The target is a MerR family transcriptional regulator from Leeuwenhoekiella.

Target sequence: MSTTNYIPVHELCAQYRIEQTFITELHEKGVLEVIRVEQSLCLPHESIATFEKIMRIHAELDINIEGIDVILNLLDKIEDLNKQLIKTQNRLRIYE

Starting antibody Fv, numbered sequentially along each chain: VH: QVQLQQSGPRLVRPSQTLSLTCAISGDSISDSGVKWSWIRQSPSRGLEWLGRTSFVSKWKNDYAVSVKSRITVNPDTSRNQFTLQLNSVTPEDTALYYCARSKLILLGDFAYVIDYWGQGTLVTVSS VL: QSALTQPASVSGSPGQSITISCTGTSSDVGLSSSVNWYQQHPDKAPKVLLYEVNHRFSGVSSRFSGSKSGNTASLTISGLQAEDQADYHCSSFPYPEYRVFGGGTKLTVL

Structure prediction before any mutation:
């Protein structure tokens, strides 16, 4: 592990037994951001959880990258709606 | 409510095939939201995941590397059950065998959780 | 051996808090969000307590909590009760072919 802030893409590919082209396709479609550090492609550590989620959707549900993009966007919308619901419920409690 | 009921012989001789069945009630074996697994437990190795079968668009099997050459997990949609076959057993395969259901928790991070277990079948491999 | 390391046993008195550790590598614990905890009473199948390090499964008491630091995940049981006496297993399932459990920890309530 080179630093605490990122992991090289080749290490991810080795650990998760995937082709590097899968990760570059995720990046090209805007689903996952990779960065270049000292001539190596790397994934920021804060993005590991998102990467693992992508891998679970891809491998467990047999869904392609385009579908993964849709799913991730829908999950973000659900999270936003849930936050709005909680905020609305808290405002109602003020007037009770 | 989901229940998993196991059946199969408790004694198997070395070099034979261990065969267990898991009957499912309260869910369908073809439920695309879940996976159907076999897990074993022994004092020396603890819990050990063996393999699974699942249906999304087609049937897929995934097996642990340690047993991949000897294991088969088969779904039976007509009986709503799945089986474990482990070939060429040795005394090292003596364990308490569980079938189990695994579920992805869809809201959040798609966490993979084993939420239902069979009652367990102690299988002894000896002559 | 187990891919994840747990202490063989821990003990505590009623009302105390105890912590059970689960140590792995960067790929199964450190960077992975897929750490689960299971409780197993004698002669019973395991039951899920926590998933994704610190999320309680439905119906699990708030006395159970989880955390992670570096390559070590931890299960903490506060307000220890007699019925907490059981075996506790951690697991990591980062992808379909890599599913590992810890060796298990026997909790004794004194």

All structures and mutation effects described here come from computational prediction, not measurement.

The first trial combines heavy R52Y with light L31S, and predicted binding is essentially unchanged. The tyrosine gives up a salt bridge to target E60, while the small serine loses the leucine's packing against target H45 and I48. Light P96 gains contact with target R17, but the contacts do not clearly explain why the losses are tolerated. The starting design remains the parent.

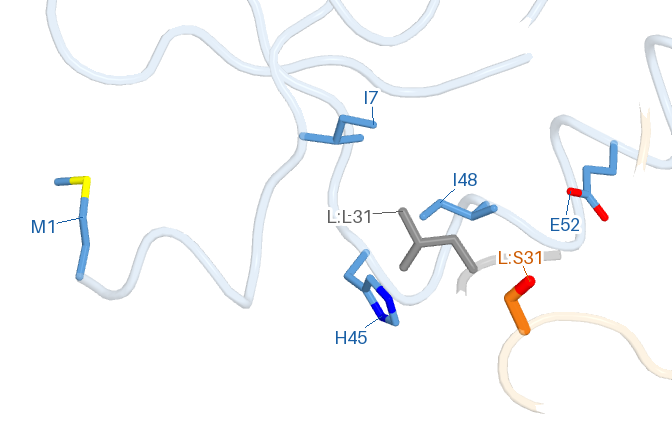
Light L31S near target H45, I48 and E52, with the old side chain in gray, the new one in orange and target residues in blue. In every panel, a dashed line is a polar contact in that particular model; the discussion ignores those that don't recur across predictions.

In trial 2, heavy G108P makes predicted binding much stronger and is carried forward. Both residues form a backbone hydrogen bond to target K53, so proline may help by stiffening CDR-H3. Heavy F110 shifts from target K53 and L75 onto target R56, which also gains a salt bridge from light E52.

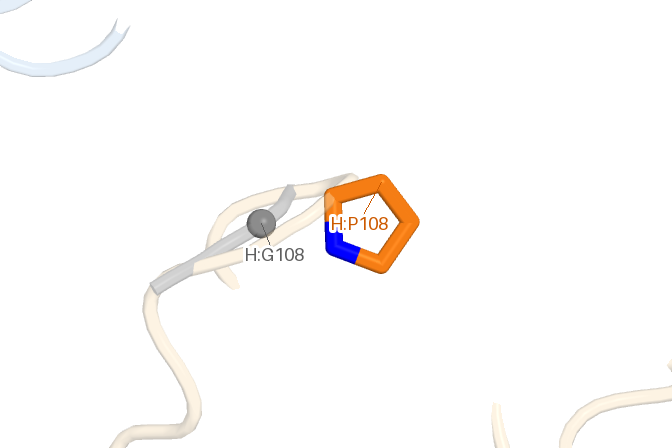
Heavy G108P, with no target residue near enough to show.

Trial 3 introduces light S27A, which leaves predicted binding about the same. Alanine rests against target Q15, which serine only grazes, but this small contact apparently adds little. The parent is retained.

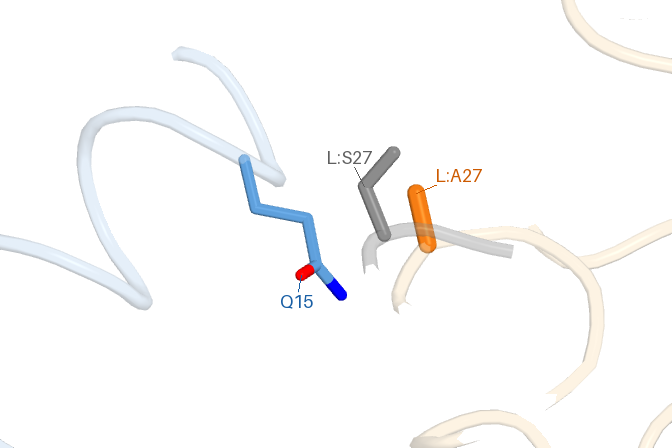
Light S27A beside target Q15.

Trial 4 pairs heavy D109G with light S27A, giving much stronger predicted binding and a new parent. Because light S27A alone is neutral, the glycine is the likelier cause. The parent's aspartate holds target R56 only through a backbone hydrogen bond, which glycine preserves. Removing the carboxylate may therefore ease the loop's turn or avoid the cost of burying a poorly paired charge.

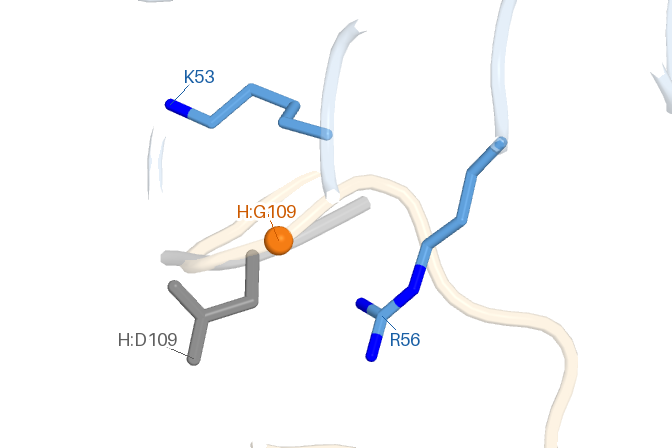
Heavy D109G with target K53 and R56.

With heavy L106V in trial 5, predicted binding is weaker. Leucine lies against L75 on a target helix, whereas the shorter valine scarcely reaches it. Heavy L107 also loses target E79, and heavy P108 its hydrogen bond to target K53, suggesting that leucine's length helps seat this stretch of CDR-H3. Leucine stays.

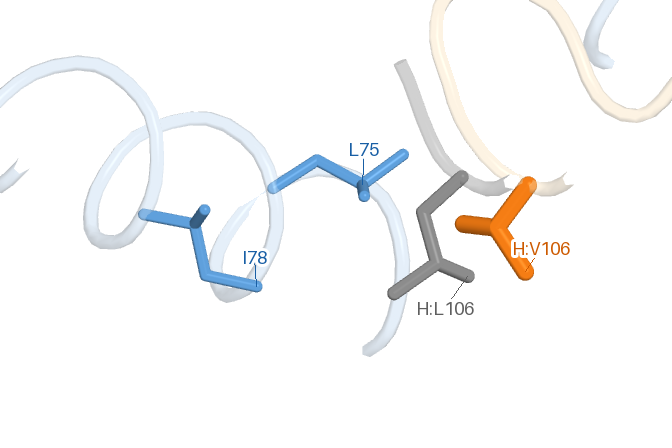
Heavy L106V with target L75 and I78.

Light P94A, in trial 6, weakens predicted binding and is dropped. The proline only brushes target Y16 and E52, and alanine makes no stable contact. However, light P96 comes away from target A59, and the salt bridge from light E52 to target R56 disappears. The proline may matter mainly for the shape it gives CDR-L3.

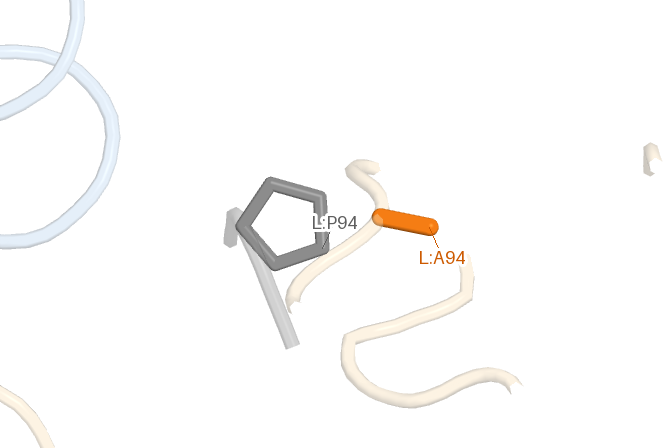
Light P94A, with the old binder overlaid on the new pose and no target residue near enough to show.

Trial 7 makes heavy K35R and light S33N together; predicted binding is stronger, and both enter the parent. Arginine keeps the salt bridge to target E60 and adds a hydrogen bond to its backbone, as suits a guanidinium group with several donors. Asparagine retains serine's backbone hydrogen bond to target E52. The added bond is a plausible explanation, although neither mutation is tested alone.

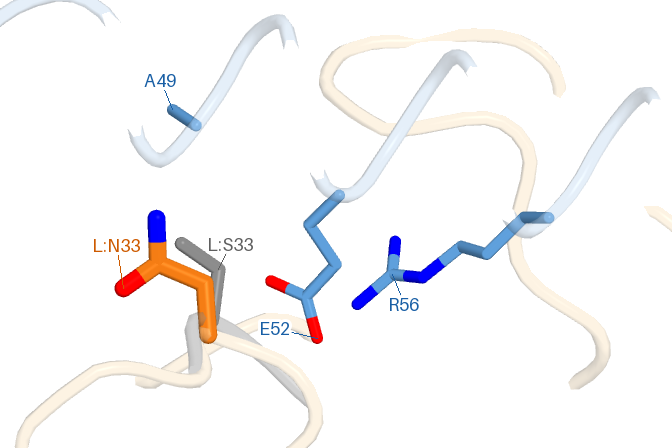
Light S33N among target A49, E52 and R56.

In trial 8, light R99S yields much weaker predicted binding. Serine has neither the reach nor the charge to replace the arginine's salt bridge to target E60, and heavy R52 loses its own bridge to that glutamate. The basic residues around target E60 appear to work as a group. The parent keeps its arginine.

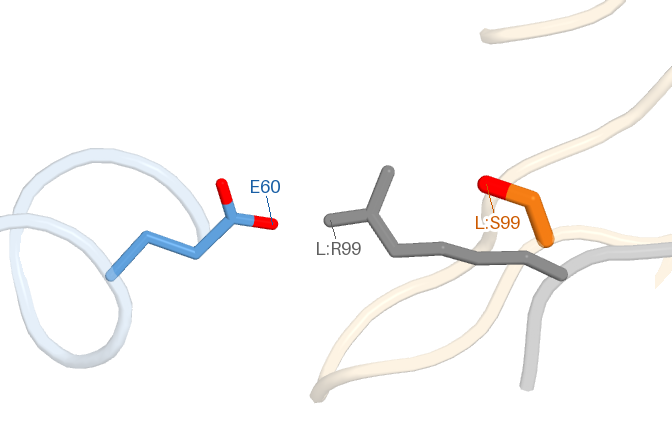
Light R99S and target E60.

Trial 9 combines heavy A111W and light N33D, and predicted binding is much weaker. Tryptophan presses on target R56, which alanine hardly meets, while that arginine loses its packing with heavy F110 and its salt bridge with light E52. The aspartate loses the backbone hydrogen bond to target E52 and brings a like charge close to it. Crowding, repulsion or both could be responsible, and neither mutation is kept.

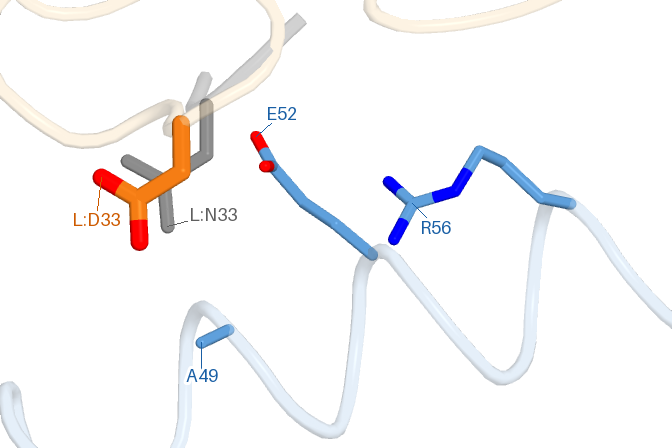
Light N33D among target A49, E52 and R56.

Light R99H, in trial 10, greatly weakens predicted binding and is discarded. Histidine, shorter than arginine and mostly uncharged at neutral pH, makes no lasting target contact. Heavy R52 keeps its salt bridge this time, which suggests that the bridge from light R99 to target E60 matters in its own right.

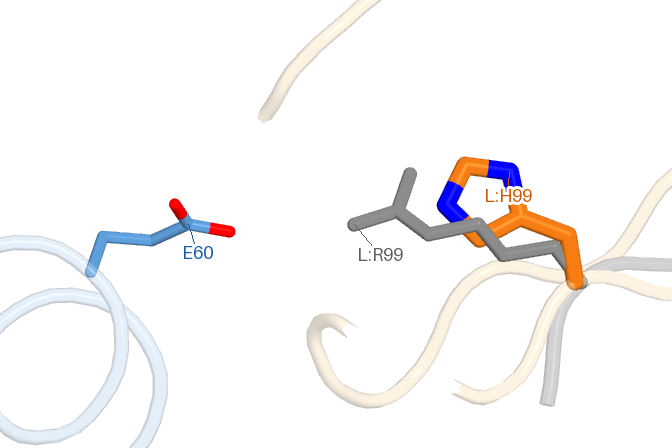
Light R99H and target E60.

Trial 11 joins the reversion light A27S to light S34Y, with weaker predicted binding as the result. Serine adds a backbone hydrogen bond to target Q15, and tyrosine packs against target E52 and R56, where the parent's serine makes only glancing contact. Yet target R56 loses its hydrogen bond with heavy G109 and its salt bridge with light E52. The ring may displace polar interactions worth more than the new contacts, though its effect is not isolated. The parent stands.

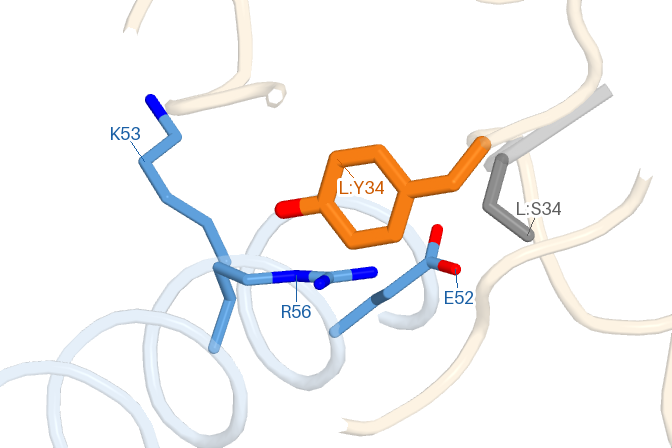
Light S34Y with target E52, K53 and R56.

For heavy A111S with light P94V, in trial 12, predicted binding is much weaker. Serine, like alanine, only skims target R56, and valine has no stable target contact. As with light P94A, light P96 leaves target A59 and light E52 loses its bridge to target R56. New contacts from light Y95 to target M55 and H58 do not compensate. The repeated pattern points toward the missing proline, without excluding a cost from serine, and both mutations are dropped.

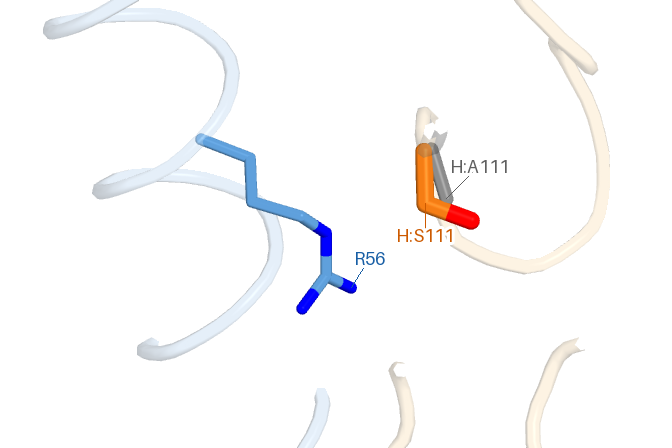
Heavy A111S beside target R56.

Trial 13 tests light P94N alone and gives much weaker predicted binding. Asparagine loses the proline's faint contacts with target Y16 and E52. Farther away, heavy K60 loses its hydrogen bond to the backbone of target A59, and light A27 leaves target Q15. Such scattered changes again suggest a structural role for the proline, which is retained.

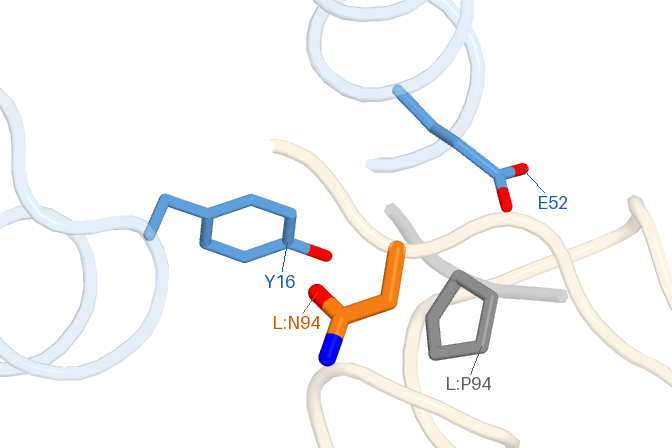
Light P94N with target Y16 and E52.

In trial 14, heavy L107H and light P94H make predicted binding much weaker, and neither is adopted. The parent's leucine lies against target I78 and E79, but the variant cannot be placed reliably on the target, so its contacts are unknown. Losing the proline could suffice, leaving the effect of the more polar histidine at heavy 107 unresolved.

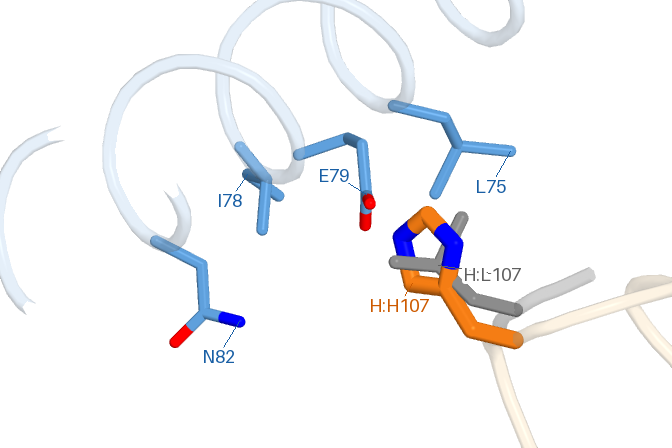
Heavy L107H with target L75, I78, E79 and N82.

Trial 15 combines heavy F110E with light R99H; predicted binding is much weaker, and the parent is kept. No dependable binding geometry emerges. In the parent, the phenylalanine nestles against target R56, I57 and L61, a largely hydrophobic site that should suit a carboxylate poorly. Light R99H is already very costly alone, however, so the glutamate's share cannot be separated.

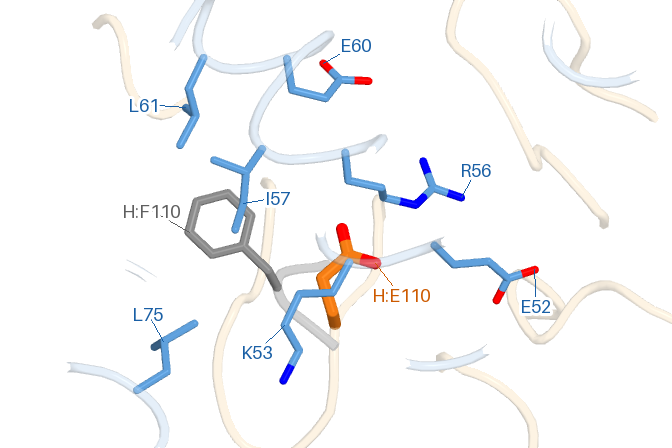
Heavy F110E with target residues including R56, I57, L61 and L75.

The best design overall is the parent established in trial 7, with much stronger predicted binding than the start. It carries heavy K35R, G108P and D109G, and light S27A and S33N.

Final sequence: VH: QVQLQQSGPRLVRPSQTLSLTCAISGDSISDSGVRWSWIRQSPSRGLEWLGRTSFVSKWKNDYAVSVKSRITVNPDTSRNQFTLQLNSVTPEDTALYYCARSKLILLPGFAYVIDYWGQGTLVTVSS VL: QSALTQPASVSGSPGQSITISCTGTSADVGLSNSVNWYQQHPDKAPKVLLYEVNHRFSGVSSRFSGSKSGNTASLTISGLQAEDQADYHCSSFPYPEYRVFGGGTKLTVL

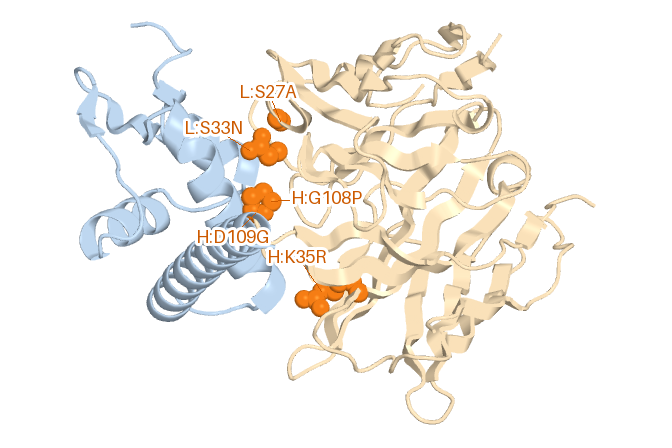
The final complex, with the target in pale blue, the binder in pale orange and the mutated side chains as orange spheres.

For this target, the predictions favor long, positively charged side chains around target E60, supplied by heavy R35, heavy R52 and light R99. The evidence is clearest for light R99, whereas heavy R52 is replaced without apparent cost in one early pair of mutations. They also favor hydrophobic CDR-H3 side chains with enough reach: heavy L106 against target L75 and, less directly tested, heavy L107 against target I78 and heavy F110 against target I57 and L61.

Loop shape appears as important as direct contact, with proline preferred at heavy 108 and light 94, and probably glycine at heavy 109. Neutral polar residues at light 32 and 33 provide hydrogen bonds to target E52, while acidic light E52 pairs with target R56. The predictions disfavor replacing light P94 or R99 and shortening heavy L106. Paired mutations also argue, more tentatively, against an acid at light 33 and against large aromatics at heavy 111 or light 34, where extra packing on target R56 accompanies the loss of its salt bridge.